# Reading a nanobody interface on a TOPRIM domain

## The sequences and the site

The target is OLD protein-like TOPRIM domain-containing protein, shown here possibly as a single domain. The binder is a nanobody, numbered sequentially along its chain.

Target sequence: MQAPPAAVTGAVLVEGASDAAALHAAAETLGVEPASAGVAILPMGGAMSVRWFVGALAPCGVRLHGLCDEGEAGFFRRAGLGDDEISVCRPDLEGELLRALGSERVEAVLARQGDLGLFRTFQHQPAQRGREVTAQLHRFLGTTSGRKELYGRLLTAELAAQELPAPLRDALAEL

Starting binder sequence: QVQLQESGGGLVQPGGSLRLSCAASGTSQLSFFLGWYRQAPGKERELVASITVPVRTFYAESVEGRFTISRDNVKNTLYLQMNSLKPEDTAMYYCRDFLRDSWGQGTQVTVSS

Predicted complex (target, then binder):
Amino acid sequence: MQAPPAAVTGAVLVEGASDAAALHAAAETLGVEPASAGVAILPMGGAMSVRWFVGALAPCGVRLHGLCDEGEAGFFRRAGLGDDEISVCRPDLEGELLRALGSERVEAVLARQGDLGLFRTFQHQPAQRGREVTAQLHRFLGTTSGRKELYGRLLTAELAAQELPAPLRDALAEL
Amino acid sequence: QVQLQESGGGLVQPGGSLRLSCAASGTSQLSFFLGWYRQAPGKERELVASITVPVRTFYAESVEGRFTISRDNVKNTLYLQMNSLKPEDTAMYYCRDFLRDSWGQGTQVTVSS
Repeated sequence: MQAPPAAVTGAVLVEGASDAAALHAAAETLGVEPASAGVAILPMGGAMSVRWFVGALAPCGVRLHGLCDEGEAGFFRRAGLGDDEISVCRPDLEGELLRALGSERVEAVLARQGDLGLFRTFQHQPAQRGREVTAQLHRFLGTTSGRKELYGRLLTAELAAQELPAPLRDALAEL
Repeated sequence: QVQLQESGGGLVQPGGSLRLSCAASGTSQLSFFLGWYRQAPGKERELVASITVPVRTFYAESVEGRFTISRDNVKNTLYLQMNSLKPEDTAMYYCRDFLRDSWGQGTQVTVSS
């Protein structure tokens, strides 16, 4: 004998924890509550897992949406999601957030977290000198342990509703 | 907050069997989507089996036919029956509640002569 689990009627499948953190922050800014709408945000631990998640969930009647980096959309399409069910970050989540905020606002967030000094040191590495600041920020956010997830949340939370990248807004629009 | 606790790991010879348990506390019911992962030394954590309500199960190719996932909603416990164990199954095994994104601490399974 068993009471049924709480109803889940939709899921947004994402590659990892940083994507999930960004969507939760975006949802808060938009004033939507995915769980209250019966929608789970599910980090898969890699876009190659999408077939497993679709196979497990679609037969249960769960509506599926994907949020992925530009190079990952093929995994979602091959798993059976249509183009209107896939939101694509170009080239990736960090790129979308950097474009939405601009380098000055991103550096301000780094300063508030105590990471701006580390970023300045990173900029002076030989491999980084001669790159544009936006490219340096993208690499800095993506190459150190823990930063992708933390800043996925913090950079997304910095944006007003009208500033949110379209992929994040579109992934939450069907709520 | 939901807490997951694995048990049932141990040392077993090739061809042997083990039954892993994952007890959930801090909740009155298991979520509808649960699974087992494993992580061998130096390797990434990999999904081994999952189960949804109504009962639909999925398995990694490497364990299909040997492993069986099940759940007991009265005891709030997820199980993994592992038969015909091979040295390649040696790993730390973790349960996961996908909807709550909760993980257990793991239980070690070692298959060696």

The site on the target is mostly greasy. A helix offers Trp52, Phe53, Ala56 and Leu57, with Pro59 and Cys60 in the loop just after it. Val8 lies in a loop near the start of the chain, and Pro43 ends a nearby strand. The binder meets this surface with its three variable loops, CDR1 to CDR3, and a few framework residues.

Structures and effects alike are computed, not measured: each effect comes from comparing how a structure prediction model scores the interfaces. Whether any of these designs really binds is unknown.

In each trial, the replacement is made in the parent, the best design so far. The first parent is the starting design.

## The first and third loops

### Trial 1

Problem. Leu99 of the binder, in CDR3, packs against the target's Val8. Say whether replacing leucine 99 with valine hurts or helps the binder's predicted binding to the target.

Solution. It hurts, by a large predicted margin, and the parent stays. The model no longer settles on a clear placement for the binder, so there are no new contacts to read. Valine is a little smaller than leucine but just as greasy, so chemistry alone does not explain so large a drop.

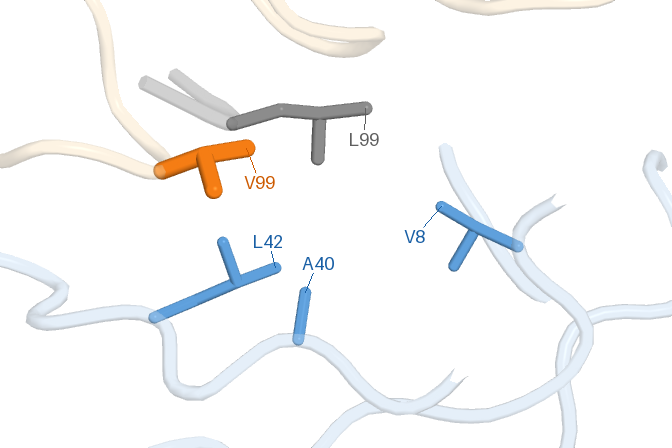
Leucine 99 to valine, with the old side chain in gray, the new one in orange and target residues Val8, Ala40 and Leu42 in blue. Here and below, any dashes link polar atoms that lie close in one sampled model; the text follows the consensus of the predictions, so the two can differ.

### Trial 2

Problem. Phe33, in CDR1, packs on the target's Phe53, Ala56 and Leu57. Estimate whether phenylalanine 33 to histidine improves, impairs or maintains predicted binding.

Solution. It likely impairs binding, again with a large predicted loss. The parent is unchanged, and the modelled pose is too uncertain to give contacts. A probable reason is polarity: histidine is a poorer match than phenylalanine for three greasy neighbors.

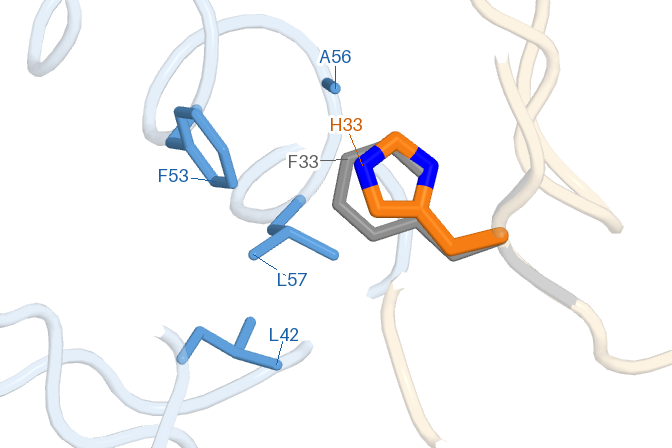
Phenylalanine 33 to histidine, laid onto the earlier design's pose, with target residues Leu42, Phe53, Ala56 and Leu57.

### Trial 3

Problem. Next door in CDR1, Phe32 packs on the target's Val8, Leu57 and Cys60. Is predicted binding preserved, improved or reduced following phenylalanine 32 to leucine?

Solution. Reduced, and by a lot, so the parent carries on. No reliable placement emerges. Leucine is still greasy, which suggests that the size or aromatic character of phenylalanine matters here.

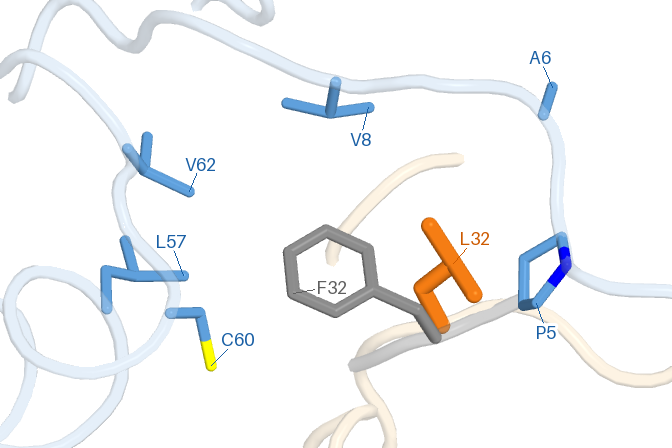
Phenylalanine 32 to leucine, laid onto the earlier design's pose, with target residues Pro5, Ala6, Val8, Leu57, Cys60 and Val62.

### Trial 4

Problem. Two replacements go into the same parent: glutamine 29 to serine in CDR1, and leucine 99 to valine in CDR3. Gln29 only grazes the target's loop from Ala3 to Ala6, while Leu99 packs on Val8. What happens to predicted binding?

Solution. Binding decreases sharply in the prediction, and the parent holds. The model finds no dependable pose. Valine 99 alone already brings a loss of this order, so the pair says little about serine 29.

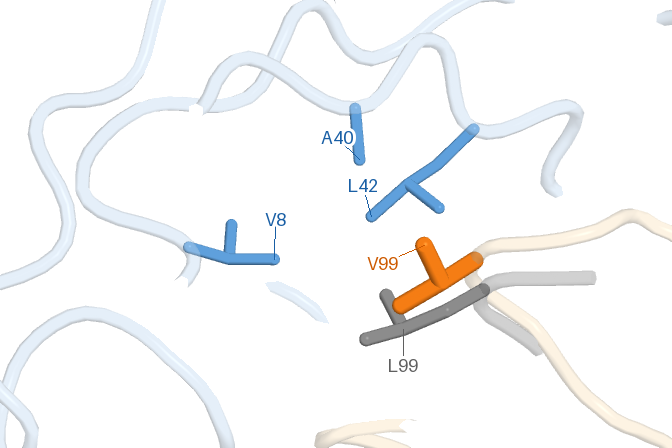
Leucine 99 to valine, with target residues Val8, Ala40 and Leu42.

### Trial 5

Problem. The pair is leucine 30 to isoleucine in CDR1 and arginine 96 to lysine in CDR3. Leu30 lightly touches the target's Pro5; the side chain of Arg96 hydrogen-bonds to the backbone of Pro43. Will the pair let the binder engage the target more strongly?

Solution. No, far less strongly, as predicted, and the parent remains. The pose is unresolved. Lysine keeps the positive charge but may not replace arginine's hydrogen bond. Since the two changes come together, neither can be blamed on its own.

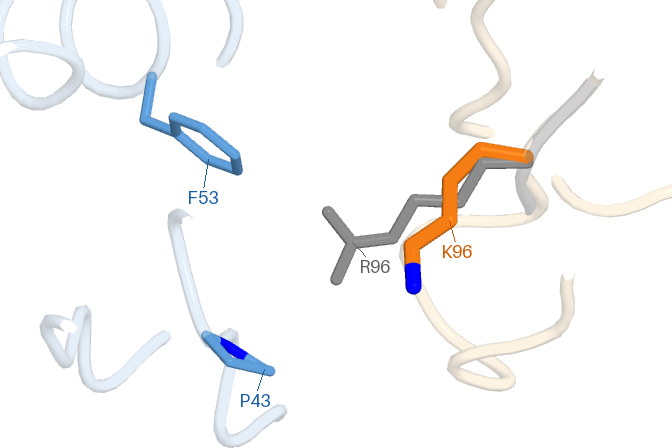
Arginine 96 to lysine, laid onto the earlier design's pose, with target residues Pro43 and Phe53.

### Trial 6

Problem. Serine 28 to glycine in CDR1 is combined with leucine 99 to valine. Ser28 has no steady contact with the target; Leu99 packs on its Val8. Say whether the pair hurts or helps predicted binding.

Solution. It hurts, with another large predicted drop, and the parent is kept. The binder's placement is again unclear. Valine 99 brings a similar loss by itself, so the effect of glycine 28 stays hidden.

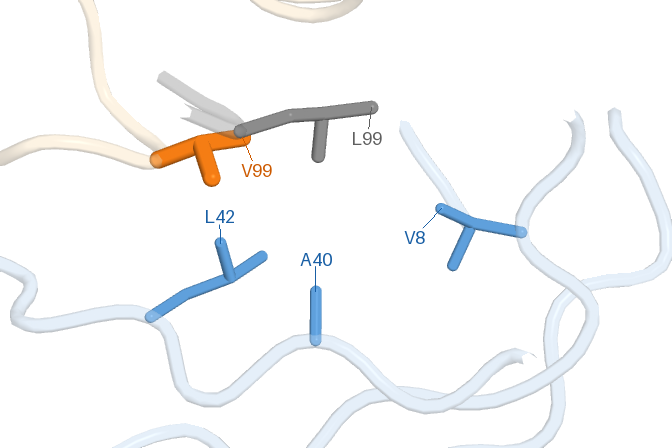
Leucine 99 to valine, with target residues Val8, Ala40 and Leu42.

### Trial 7

Problem. Phenylalanine 33 to histidine is joined by phenylalanine 98 to tyrosine in CDR3. Phe33 packs on the target's Phe53, Ala56 and Leu57, and Phe98 also packs on Phe53. Estimate whether the pair improves, impairs or maintains predicted binding.

Solution. It likely impairs binding severely, and the parent does not change. No trustworthy pose is left. Histidine 33 alone is already costly, so whether tyrosine 98 adds harm cannot be told.

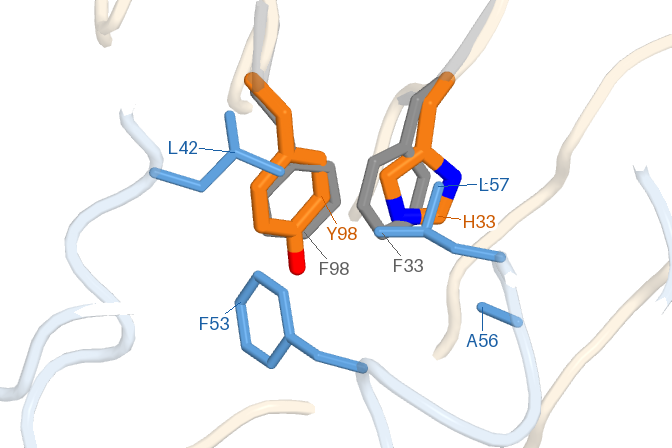
Phenylalanine 33 to histidine and phenylalanine 98 to tyrosine, laid onto the earlier design's pose, with target residues Leu42, Phe53, Ala56 and Leu57.

## The second loop and its neighbors

### Trial 8

Problem. Both replacements fall in CDR2: arginine 56 to proline and tyrosine 59 to aspartate. Arg56 packs on the target's Pro59, and Tyr59 lightly touches Trp52. Is predicted binding preserved, improved or reduced?

Solution. Reduced, by a wide predicted margin, leaving the parent in place. The model gives no firm contacts. Losing the tyrosine ring near Trp52 may contribute, but the pair does not separate the two effects.

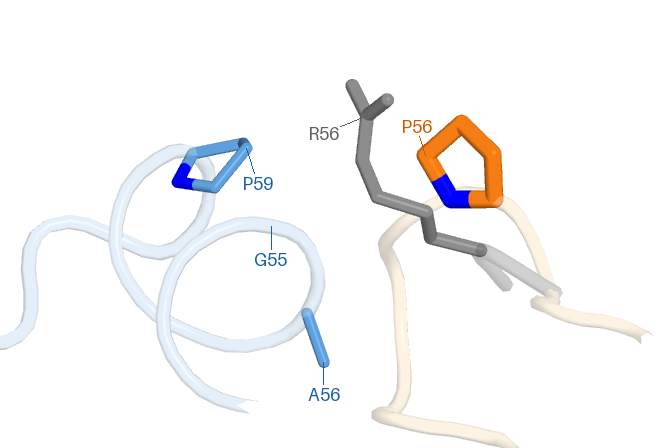
Arginine 56 to proline, laid onto the earlier design's pose, with target residues Gly55, Ala56 and Pro59.

### Trial 9

Problem. Leucine 30 to tyrosine in CDR1 comes with tyrosine 59 to valine in CDR2. Leu30 brushes the target's Pro5 and Tyr59 brushes Trp52. What happens to predicted binding?

Solution. Binding decreases greatly in the prediction, and the parent stands. The pose cannot be read with confidence. The ring at 59 is lost here too, but the change at 30 may matter as much.

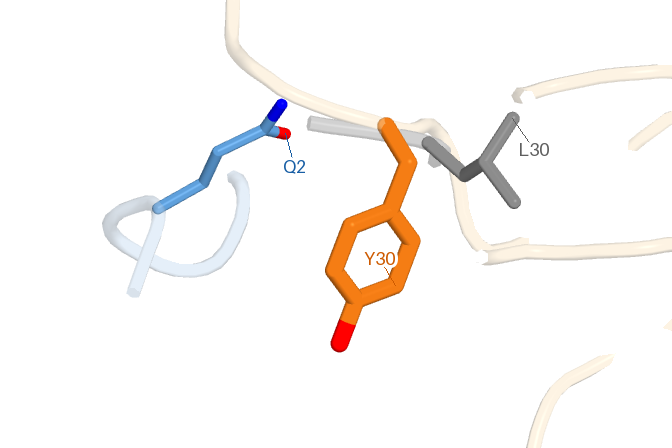
Leucine 30 to tyrosine, with target residue Gln2.

### Trial 10

Problem. Phe98, in CDR3, packs on the target's Phe53. Will phenylalanine 98 to tryptophan let the binder engage the target more strongly?

Solution. No, much less strongly by prediction, so the parent is retained. The model cannot place the binder clearly. Tryptophan is aromatic too, so its extra bulk is the likelier problem.

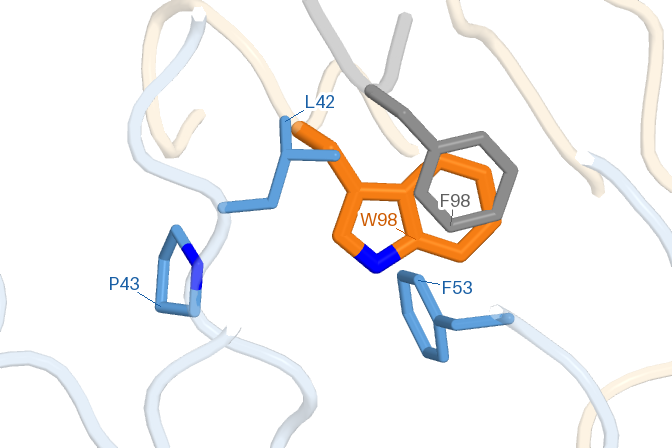
Phenylalanine 98 to tryptophan, with target residues Leu42, Pro43 and Phe53.

### Trial 11

Problem. Tyr59, in CDR2, has only a light contact with the target's Trp52. Say whether tyrosine 59 to arginine, made alone, hurts or helps predicted binding.

Solution. It hurts, and the predicted loss is large despite the light contact. The parent stays, and no settled pose appears. Arginine trades an aromatic ring for a charged, flexible chain, which may suit this spot poorly.

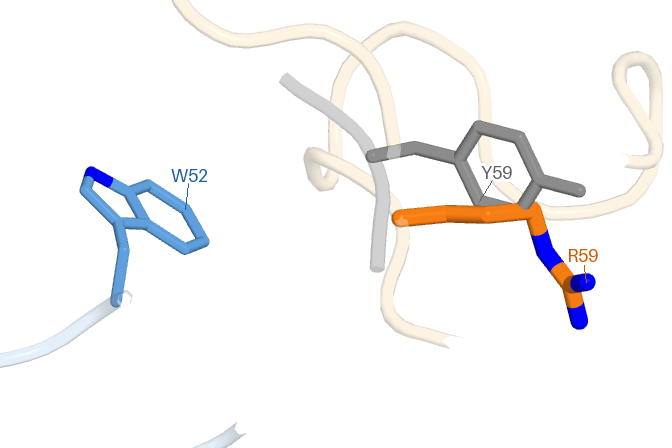
Tyrosine 59 to arginine, with target residue Trp52.

## From the end of the third loop back to the second

### Trial 12

Problem. Asp101, near the end of CDR3, just reaches the target's Pro43. Estimate whether aspartate 101 to isoleucine improves, impairs or maintains predicted binding.

Solution. It likely impairs binding, a plain loss, and the parent is kept. This time the contacts can be read. Ile101 packs on Pro43 and Gly45, but the whole pose shifts. The binder's Phe33 gains Val8, Leu42 and Val62 while losing Phe53 and Ala56, and Phe32 loses Leu57. The new greasy contacts probably do not repay those lost on the helix.

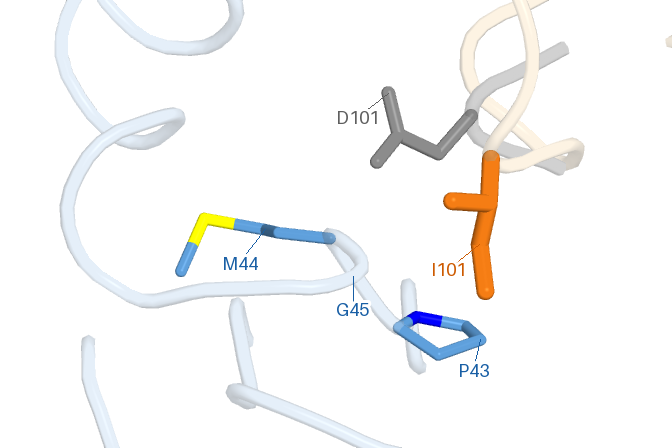
Aspartate 101 to isoleucine, with the old binder laid onto the new pose and target residues Pro43, Met44 and Gly45.

### Trial 13

Problem. In the parent, still the starting design, Arg56 of CDR2 packs on the target's Pro59. Is predicted binding preserved, improved or reduced following arginine 56 to asparagine?

Solution. Improved, by a large predicted margin, and this design becomes the parent. The side chain of Asn56 hydrogen-bonds to the backbone of the target's Gly55 and Ala56, and the binder's Phe33 now also packs on Leu42. Asparagine is short, polar and uncharged, which plausibly suits exposed backbone at the end of the helix.

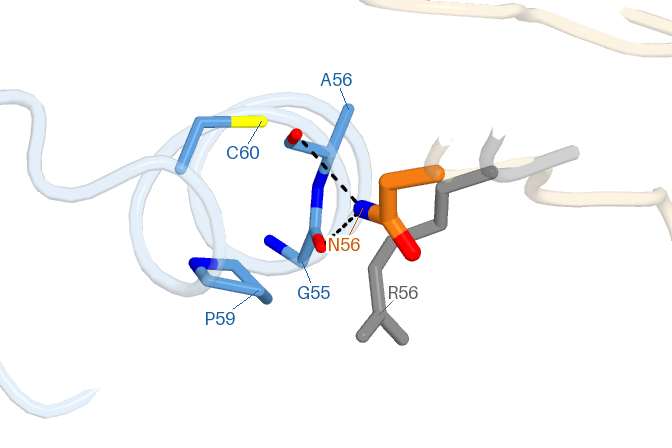
Arginine 56 to asparagine, with target residues Gly55, Ala56, Pro59 and Cys60.

### Trial 14

Problem. The parent now carries Asn56. Phenylalanine 58 to lysine in CDR2 is combined with leucine 99 to valine in CDR3. Phe58 packs on the target's Trp52 and Gly55, while Leu99 makes only slight contact with Ala40 and Leu42. What happens to predicted binding?

Solution. Binding increases plainly in the prediction, and the double replacement becomes the parent. Lys58 packs on Trp52, Gly55 and Ala56, and Val99 packs on Leu42. Elsewhere on the binder, Val53 gains Pro5, Val74 gains Met1, and the side chain of Arg96 adds a hydrogen bond to the backbone of Met44. Lysine's long carbon chain can still offer greasy contact. Which replacement earns the gain is unresolved, and valine 99 was costly in the starting design.

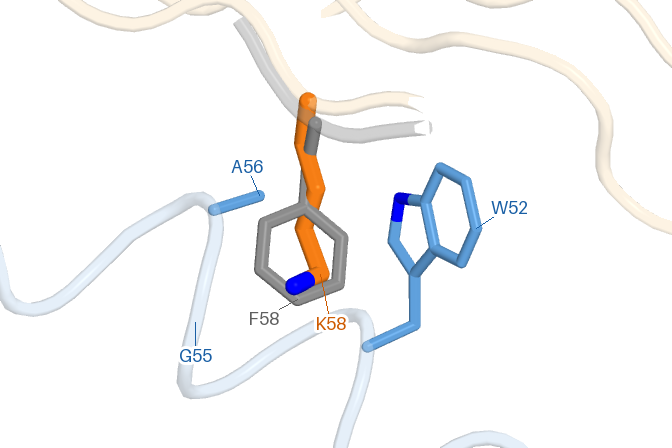
Phenylalanine 58 to lysine, with target residues Trp52, Gly55 and Ala56.

## The edges of the first and second loops

### Trial 15

Problem. The parent now has Asn56, Lys58 and Val99. Leucine 34 to valine in CDR1 is paired with threonine 52 to alanine in CDR2. Leu34 has no steady contact with the target; Thr52 hydrogen-bonds through its side chain to the backbone of Ala56 and packs on Cys60. Will the pair let the binder engage the target more strongly?

Solution. No, about as strongly by prediction, so the parent is not replaced. Ala52 only skims Ala56, Leu57 and Cys60, and Val34 still has no steady contact. The binder's Gln29 loses Pro5 and Val74 loses Met1. Alanine cannot make threonine's side-chain hydrogen bond, so that bond may count for little here.

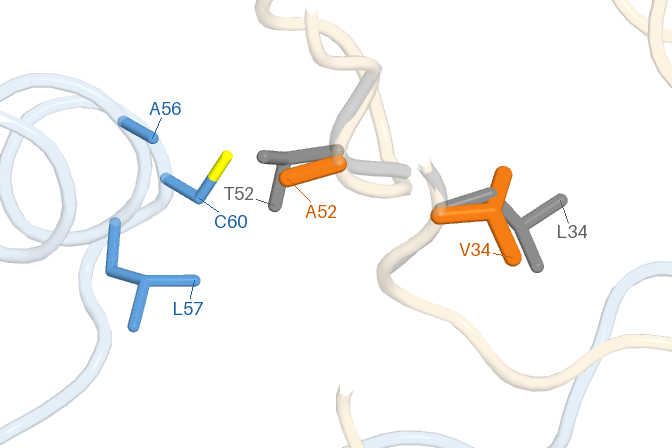
Threonine 52 to alanine and leucine 34 to valine, with target residues Ala56, Leu57 and Cys60.

### Trial 16

Problem. Serine 28 to glycine in CDR1 goes in with valine 55 to aspartate in CDR2. Ser28 faintly touches the target's Gln2, and Val55 has no steady contact. Say whether the pair hurts or helps predicted binding.

Solution. Neither: predicted binding is about the same, and the parent stays. Both new residues lack steady contacts. Asn56 gains packing on Cys60 while Gln29 loses Pro5. Two positions with so little contact probably have little to lose.

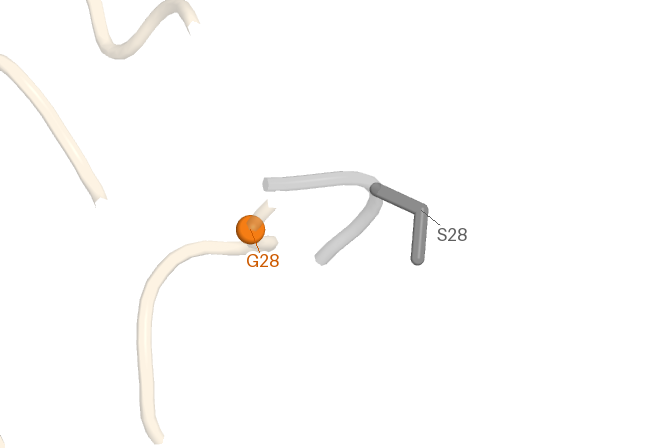
Serine 28 to glycine, with the old binder laid onto the new pose and no target residue close enough to be drawn.

### Trial 17

Problem. In this parent, Gln29 of CDR1 packs on the target's Pro5. Estimate whether glutamine 29 to serine improves, impairs or maintains predicted binding.

Solution. It likely maintains binding, and the parent is kept. Ser29 has no steady contact with the target, and the binder's Val74 no longer packs on Met1. Serine is probably too short to replace glutamine's contact, yet the prediction hardly registers the loss.

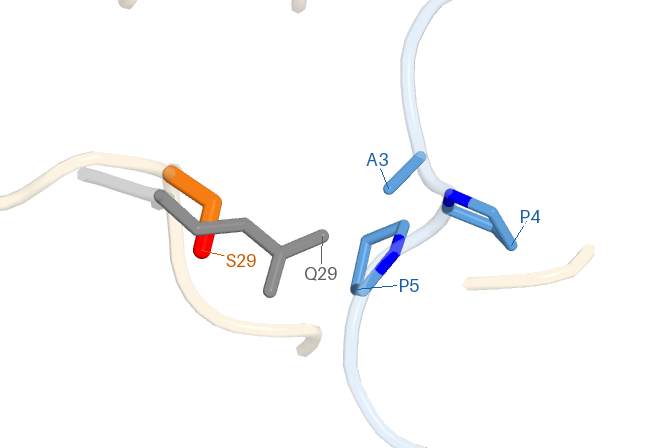
Glutamine 29 to serine, with target residues Ala3, Pro4 and Pro5.

### Trial 18

Problem. Threonine 52 to alanine is now made alone. Thr52 hydrogen-bonds to the backbone of the target's Ala56 and packs on Cys60. Is predicted binding preserved, improved or reduced?

Solution. Preserved, with no clear predicted change, so the parent remains. Ala52 keeps only light contact with Ala56, Leu57 and Cys60. As in the earlier pair, the lost hydrogen bond appears to matter little.

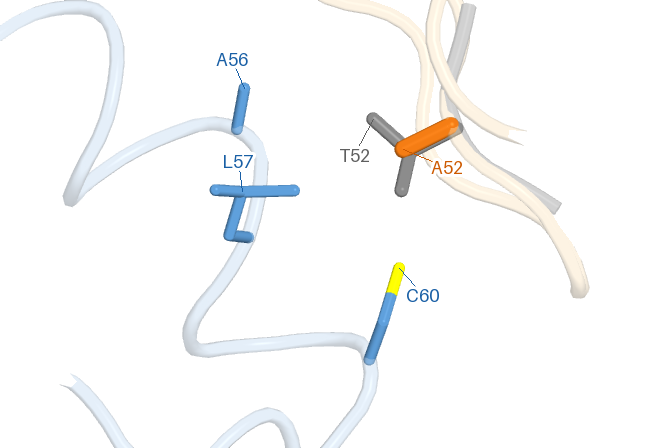
Threonine 52 to alanine, with target residues Ala56, Leu57 and Cys60.

## The best design

The best design overall is the one from Trial 14, with Asn56, Lys58 and Val99. Its predicted advantage over the starting design is large.

Final binder sequence: QVQLQESGGGLVQPGGSLRLSCAASGTSQLSFFLGWYRQAPGKERELVASITVPVNTKYAESVEGRFTISRDNVKNTLYLQMNSLKPEDTAMYYCRDFVRDSWGQGTQVTVSS

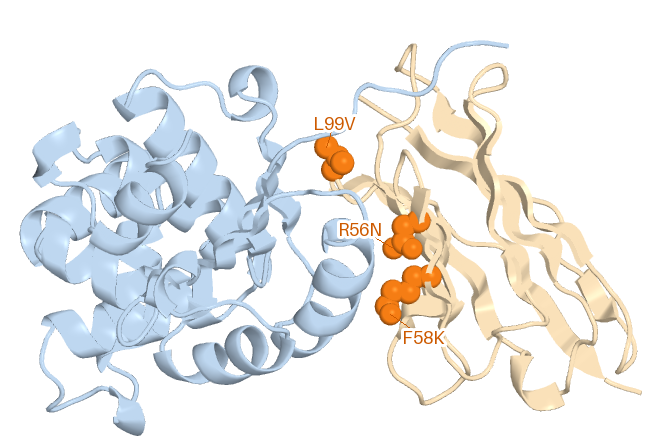
The whole final complex, with the target in pale blue, the binder in pale orange and the side chains that differ from the start as orange spheres.

## What this target wants from a binder

The predictions favor a greasy, aromatic core. Phe32 and Phe33 in CDR1 and Phe98 in CDR3 cover the target's helix and neighboring strand. Leucine at 32, histidine at 33 and tryptophan at 98 each bring a large predicted loss alone, so both the type and the size of the side chain seem to matter. Tyr59 also looks worth keeping: arginine there is costly alone, and aspartate and valine fare badly in pairs.

At the end of the helix, the predictions favor a short, polar, uncharged side chain. Asn56, which reaches the backbone of Gly55 and Ala56, has the clearest single benefit. Lysine at 58, against Trp52, is favored only together with Val99. Valine 99 itself depends on context, costly in the starting design but part of a gain once Asn56 and Lys58 are present.

In CDR3, Arg96 is best kept for its hydrogen bonds to the strand's backbone, though its only replacement came in a pair. A greasy residue at 101 is best avoided, since isoleucine shifts the pose.

The edges are more forgiving. In the final design, serine at 29 and alanine at 52 are each predicted to change little, as are the pairs that alter 28 with 55 and 34 with 52. Contacts there can be lost cheaply, so the predictions favor protecting the aromatic core and the polar contact at 56 first.